User: An asparagine on a target helix sits in the middle of this site, within reach of two binder helices. The target is the ribosomal-processing cysteine protease Prp from Lactobacillaceae, and the binder is a 93-residue minibinder.

Target: MIQANFYRDEQGYISHFRITGHADSGVYGHDIVCAAVSATAIGTVNSLQTLAGLKPKIAADQQNGGLLDVNINLDTNNDKRLISQVLLENLYGTLKSIETNYGDYISLNNDSQQEKIRG

Starting design: SFKEQVEAAIENLKNTKKFAPDSMKKVVDTAIEIFEEIKEQYPDYEEFLEEIKEEFQNPEELKKKFPGFSDLQIRLLSTLLSSAIIIILINLQ

A model of the two together, with the target as the first chain:
Amino acid sequence: MIQANFYRDEQGYISHFRITGHADSGVYGHDIVCAAVSATAIGTVNSLQTLAGLKPKIAADQQNGGLLDVNINLDTNNDKRLISQVLLENLYGTLKSIETNYGDYISLNNDSQQEKIRG
Amino acid sequence: SFKEQVEAAIENLKNTKKFAPDSMKKVVDTAIEIFEEIKEQYPDYEEFLEEIKEEFQNPEELKKKFPGFSDLQIRLLSTLLSSAIIIILINLQ
């Protein structure tokens, strides 16, 4: 099962997300969900760099069922911060739409409590 | 159905707009308008697939269609369109 966790700072901005289990393959329908989640998440990370001009801290590991852990330093100008949130909230909403129809393959968690992120 | 999935993609874009700075709200509106027209013009999945070639996901082609947008606005538009396409495709298998 794919786990997607989103973490917010004191102001409600998404500063961290972690996706696991997206490299798992065993059932045809599961592979389609893994591909969609991976494509969306990787595209978002690329856009955070190219569009918002950020340098997120990225940890990726495919050997343990897949791990993508992305930390965003929001200590930046307001325009870059807001653009990053459009991208990250779009990622969250995209995964939530997938979960609506594929809840057997993906679990989405939105932690509204603060999480301290190094950066 | 196809129209239901296009509506889901549009709803995600409307929610995303809430977070856009004023300079980017027009970009999100443009993405919404594109999919509102897709919903009206394409009765089924097969016709949609023929339209979603590189034109919707390629920033260079988008720049040609929207020459008044800055490079930054085009990159955001491309990202939003790609995500909406994924919503539509995954939910139709």

How do they fit together?

Expert: That asparagine, target Asn90, hydrogen-bonds with binder Asn12 in helix 1 and Ser83 in helix 5. Helix 1 also lies against target Val86 and Glu89, while helix 5 stretches from target Leu51 to a hydrophobic patch around Ile32 and Tyr102. Every structure here, and every rise, fall or lack of change in binding, is computed rather than measured.

User: Should the combination N12Q, A20V, R75V and T79Y be avoided?

Expert: Yes, predicted binding drops sharply, and the variant has no reliable placement. Binder Asn12, Arg75 and Thr79 originally hydrogen-bond to target Asn90, the Thr50 backbone and Ser47, respectively, while Ala20 only grazes Val86. Disturbing those bonds together may be costly, but no single mutation can be blamed. The start remains the working design.

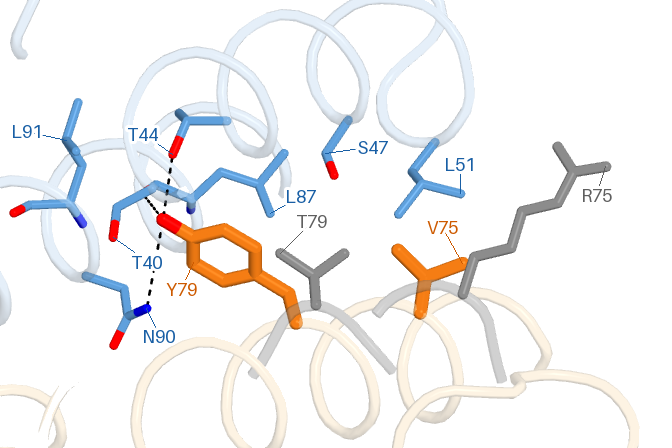
T79Y and R75V near target Ser47, Leu51 and Leu87, with old side chains gray, new ones orange and target residues blue. Each close-up shows one of several predicted models, with close polar atoms joined by dashes; a bond that most other predictions lack is treated as absent in the text.

User: Gain, loss or no change from I87Y?

Expert: A predicted loss. Binder Ile87 rests on target Thr94 and Ser97, and with tyrosine the model finds no dependable pose. The ring is probably too bulky so close to the target helix.

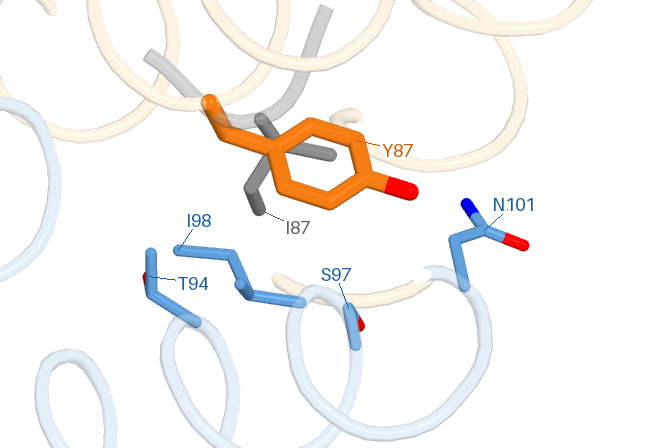
I87Y beside target Thr94, Ser97, Ile98 and Asn101.

User: Describe how the L80W variant binds compared with the working design.

Expert: It is predicted to bind far more weakly. Binder Leu80 lies against target Asn90, at the center of the site. Tryptophan leaves the pose uncertain, suggesting there is little room for its double ring.

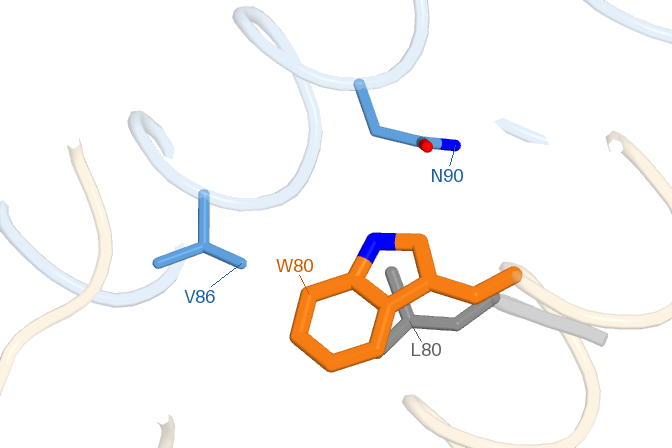
L80W with target Val86 and Asn90.

User: Should I90Y be avoided?

Expert: Yes, modelled binding falls. Binder Ile90 nestles among target Ile32, Val33, Ala36, Ile98 and Tyr102, and its backbone hydrogen-bonds to Tyr102. Tyrosine keeps only Ile32 and Ala36, and binder Met24 and Ile86 also lose packing. A branched aliphatic side chain seems to fit this hollow better than a long, flat ring.

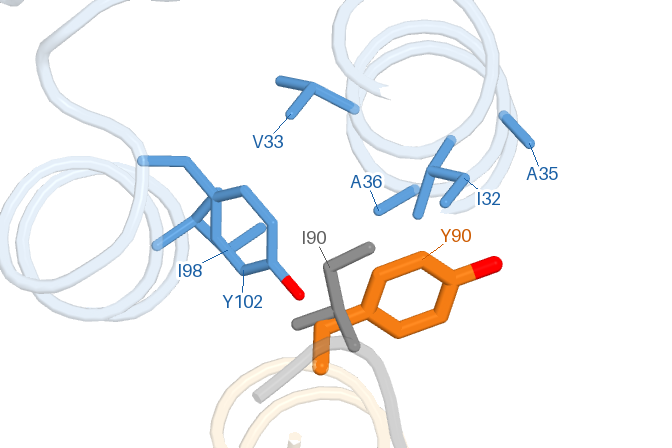
I90Y among target Ile32, Val33, Ala36, Ile98 and Tyr102.

User: Is F19Y a gain, a loss or no change?

Expert: A computed gain, so it enters the working design. Binder Phe19 covers target Val86 and Glu89; tyrosine keeps both and reaches Gln85, while binder Pro21 picks up target Ile83. The hydroxyl plausibly suits this polar edge, with the ring preserving the packing.

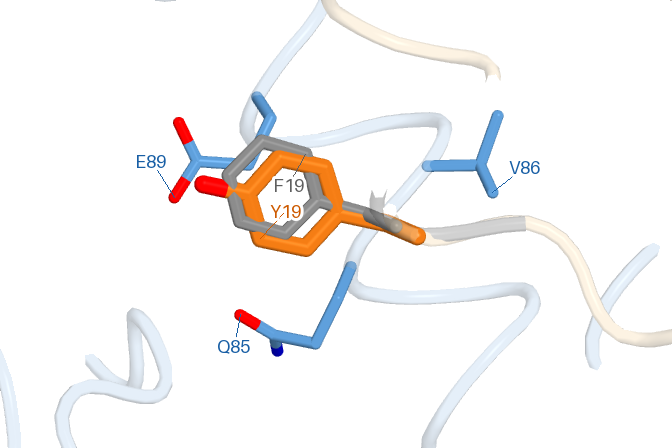
F19Y against target Gln85, Val86 and Glu89.

User: How does the F69Y variant compare with this working design?

Expert: Its predicted binding is weaker. Neither residue at this binder loop position touches the target consistently, yet binder Tyr19 loses target Gln85 and Pro21 loses Ile83. The effect looks indirect, and the contacts leave its cause open.

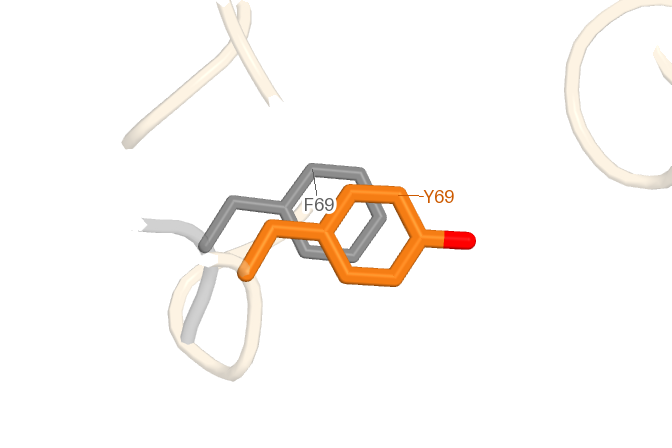
F69Y, with no target residue near enough to draw.

User: Should R75Y be avoided?

Expert: Yes, binding is expected to drop. Binder Arg75 now only brushes target Thr50 and Leu51. Tyrosine packs against both and against Ser47, but binder Thr79 loses target Leu87. The added ring may nudge helix 5 away from a better seat.

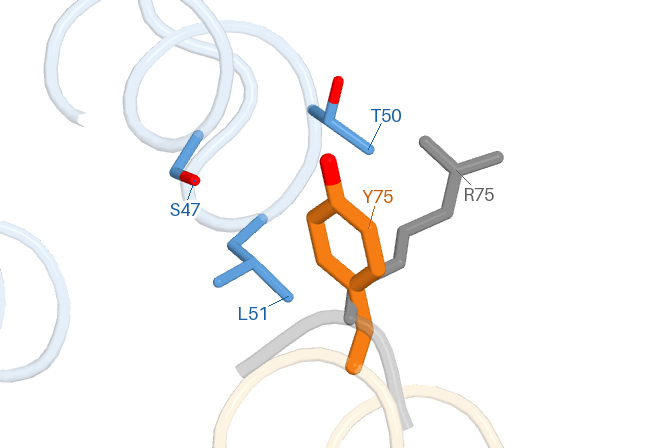
R75Y next to target Ser47, Thr50 and Leu51.

User: Gain, loss or no change from N12S, P21V, I86V and N91T together?

Expert: A large predicted loss. Binder Ser12 bonds to the backbone of target Gly93 instead of Asn90, Val21 gives up Ile83, and Val86 gives up Thr40. Binder Thr91 trades the hydrogen bond with target Asn101 for packing on Tyr102. Despite a new bond from binder Thr16 to target Asn90, the shorter side chains may collectively reach too little of the surface.

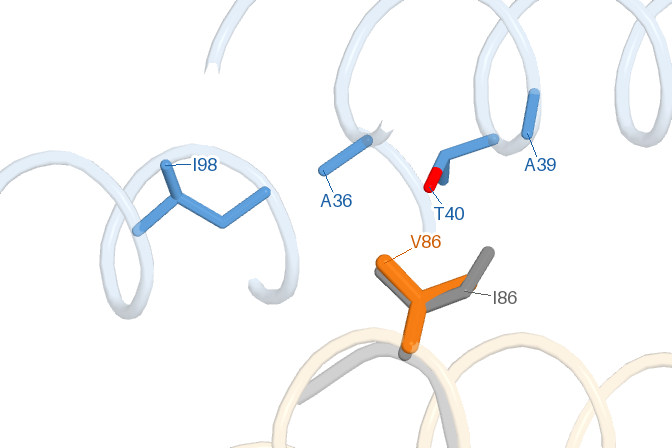
I86V near target Ala36, Ala39, Thr40 and Ile98.

User: Describe how the Q93W variant binds relative to the working design.

Expert: About equally well in the predictions, and it is not adopted. Binder Gln93, the terminal residue, touches target Ile32. Tryptophan adds Tyr28, but binder Ile90 loses Ile32, so the changes may cancel.

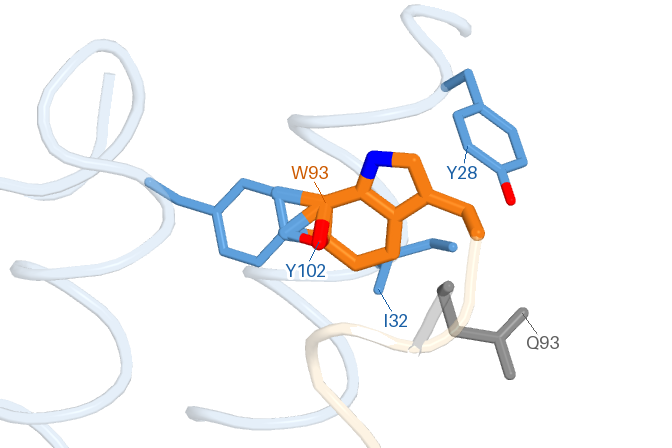
Q93W beside target Tyr28, Ile32 and Tyr102.

User: Should L72K be avoided?

Expert: No, it greatly boosts predicted binding and joins the working design. Both leucine and lysine pack against target Leu51, and binder Thr79 even loses target Leu87, so the contacts do not account for the gain. Possibly lysine suits the rim, where its carbon chain can cover Leu51 while its charge stays in water.

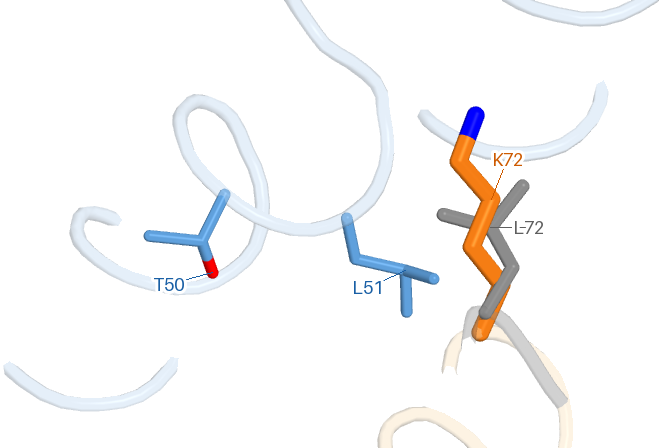
L72K with target Thr50 and Leu51.

User: Gain, loss or no change from N12V?

Expert: Essentially no computed change, so binder Asn12 stays. Valine still touches target Gly93 but cannot hydrogen-bond to Asn90, and binder Tyr19 loses its Gln85 contact and a hydrogen bond to Glu89. New packing by binder Thr79 and Ile86 may compensate. The bond from position 12 appears dispensable here.

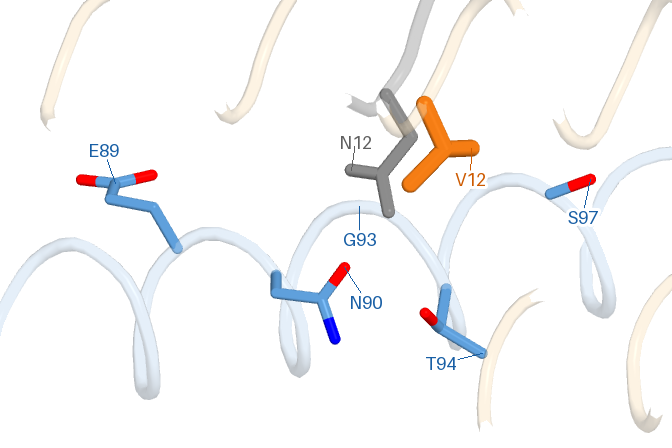
N12V near target Asn90, Gly93 and Thr94.

User: How does a variant with T16N, M24W, K72L and I87L compare?

Expert: It is modelled to bind far more weakly. Binder Asn16 hydrogen-bonds to target Asn90 but lacks threonine's packing on Val86 and Glu89. Binder Trp24 and Leu72 keep their positions' partners, while Leu87 retains target Ser97 and loses Thr94. Undoing the favorable L72K probably contributes, though the mutations cannot be separated.

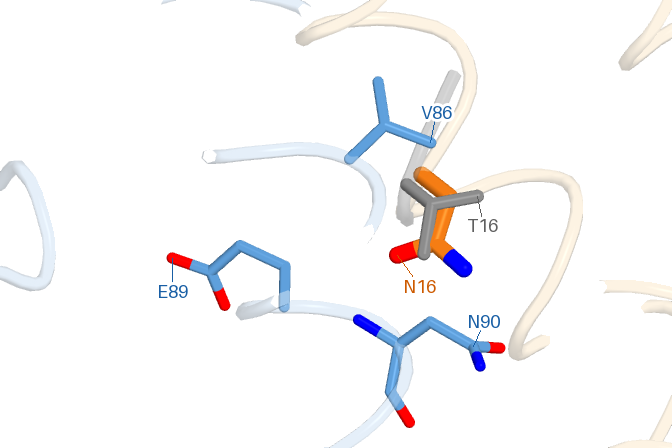
T16N beside target Val86, Glu89 and Asn90.

User: Should the set F48D, Q57E, T79F and I87L be avoided?

Expert: No, predicted binding improves, and all four pass into the working design. Binder Phe79 exchanges threonine's hydrogen bond to target Ser47 for broad packing on Gly43, Thr44, Ser47, Leu87 and Asn90. Glycine's missing side chain plausibly leaves room for the ring. Binder Leu87 touches target Thr94 and Ser97 as isoleucine does, and positions 48 and 57 make no lasting target contact before or after. Phe79 is the most visible change, but its share is not isolated.

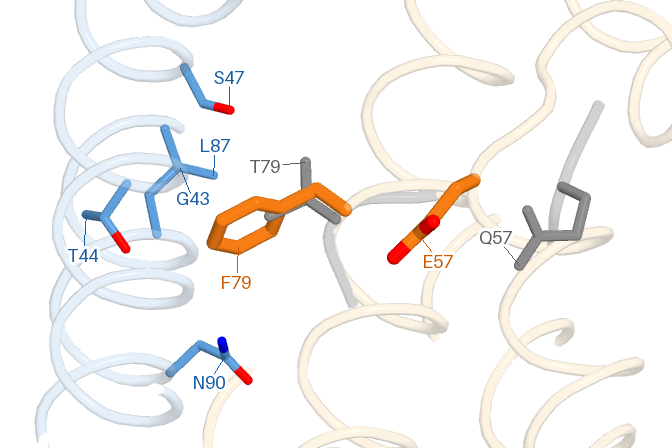
T79F and Q57E, shown with target Gly43, Thr44, Ser47, Leu87 and Asn90.

User: Gain, loss or no change from Y19A, L76R, F79Y and L87R?

Expert: A large loss in the predictions, with no trustworthy pose. Alanine removes the binder ring lying on target Gln85 and Glu89. Arginines replace the leucines facing target Leu51 and Thr94, and Tyr79 adds a hydroxyl to a closely packed ring. Burying charged or polar groups could be the problem, though any of these mutations might contribute.

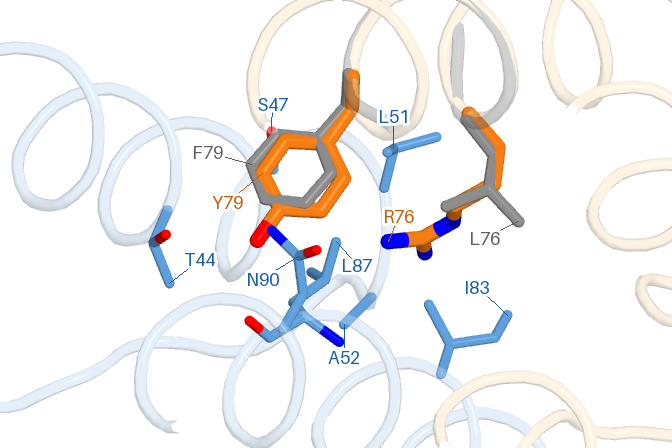
F79Y and L76R near target Ser47, Leu51 and Leu87, with the variant laid onto the earlier design's pose.

User: Describe the binding of the variant carrying T16I, Y19K, E46Q and F79L.

Expert: It is predicted to be much weaker than the working design's. Binder Leu79 keeps only target Gly43 from the ring's broad footprint. Binder Lys19 forms a salt bridge with target Glu89 but loses Gln85 and approaches the like-charged Arg8. Binder Ile16 swaps target Glu89 for Val86, position 46 stays off the interface, and Asn12 loses its hydrogen bonds. The salt bridge apparently cannot offset the combined losses.

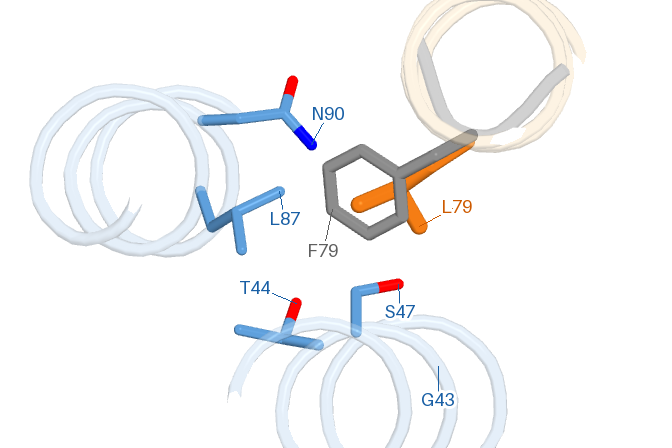
F79L among target Gly43, Thr44, Ser47, Leu87 and Asn90.

User: Should L80D be avoided?

Expert: Yes, computed binding falls steeply and the pose becomes unreliable. Binder Leu80 now only skims target Val86 and Asn90, so direct contacts explain little. Since tryptophan also fares badly, this may be a snug, sheltered position that tolerates neither bulk nor charge.

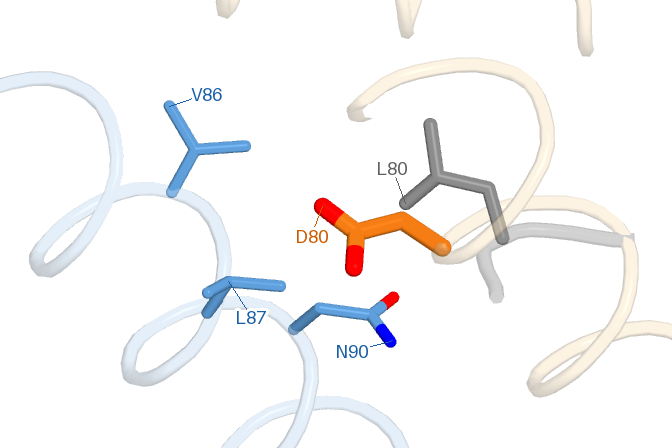
L80D near target Val86, Leu87 and Asn90.

User: Gain, loss or no change from R75D?

Expert: No appreciable predicted change, so binder Arg75 stays. Aspartate touches target Leu51 as arginine does, and binder Thr16 gains target Val86. Given the tyrosine result, this position seems more sensitive to a bulky ring than to the sign of its charge.

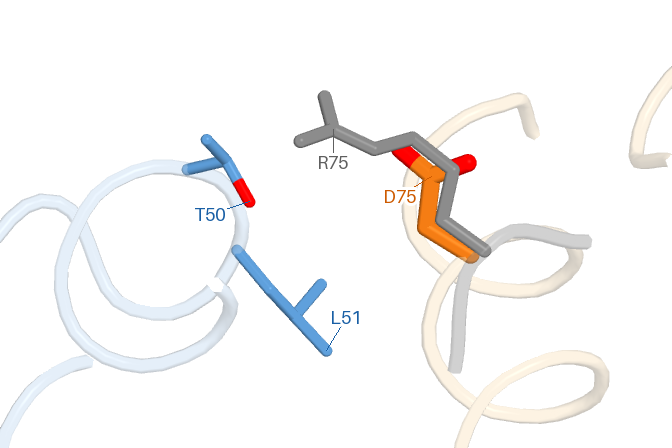
R75D beside target Thr50 and Leu51.

User: How does the variant with Y19D, F79P, I86T and I90V bind by comparison?

Expert: More weakly, as modelled. Binder Asp19 puts a negative charge near target Glu89. Binder Pro79 keeps only target Ser47 and Leu87, and may strain helix 5. Binder Thr86 still touches target Ala36, while Val90 loses packing on Val33 and Tyr102 but keeps its backbone hydrogen bond. Repulsion and thinner packing may both matter.

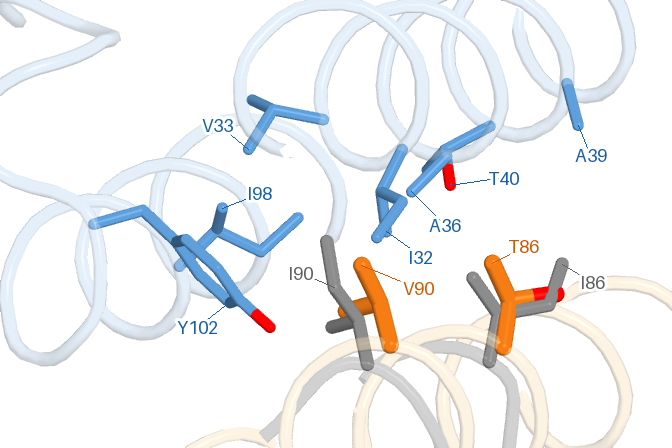
I90V and I86T near target Ile32, Val33, Ala36 and Tyr102.

User: Which design is best overall?

Expert: The one carrying F19Y, F48D, Q57E, L72K, T79F and I87L. It is predicted to bind far better than the start, with a confidently modelled interface.

Final design: SFKEQVEAAIENLKNTKKYAPDSMKKVVDTAIEIFEEIKEQYPDYEEDLEEIKEEFENPEELKKKFPGFSDKQIRLLSFLLSSAIILILINLQ

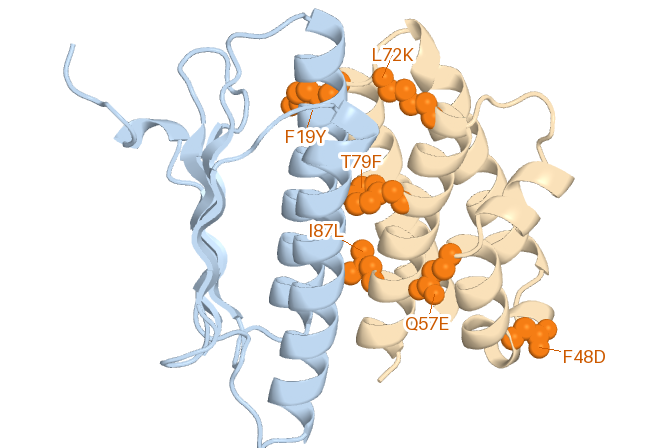
The whole final complex, with the target pale blue, the binder pale orange and side chains that differ from the start as orange spheres.

User: What does this target want from a binder?

Expert: The predictions favor a closely fitting helix 5. On the binder, that means Ile90 in the hydrophobic hollow by target Ile32 and Tyr102, an aliphatic residue at 87 against Thr94 and Ser97, and leucine at 80. Phenylalanine at 79 spreads over target Gly43, Thr44 and Leu87, though its support comes only from combined mutations.

At the edges, they favor binder Tyr19 by target Gln85 and Glu89, and Lys72 by Leu51. Binder Ser83 hydrogen-bonds to target Asn90 and Thr94, and Asn91 to Asn101, but neither is tested alone. Binder positions 12, 75 and 93 allow some freedom.

The predictions disfavor tyrosine at binder positions 69, 75, 87 and 90, and tryptophan or aspartate at 80. Less certainly, they argue against charge at 76 or 87, an acid facing target Glu89, and smaller side chains in place of the rings at 19 and 79.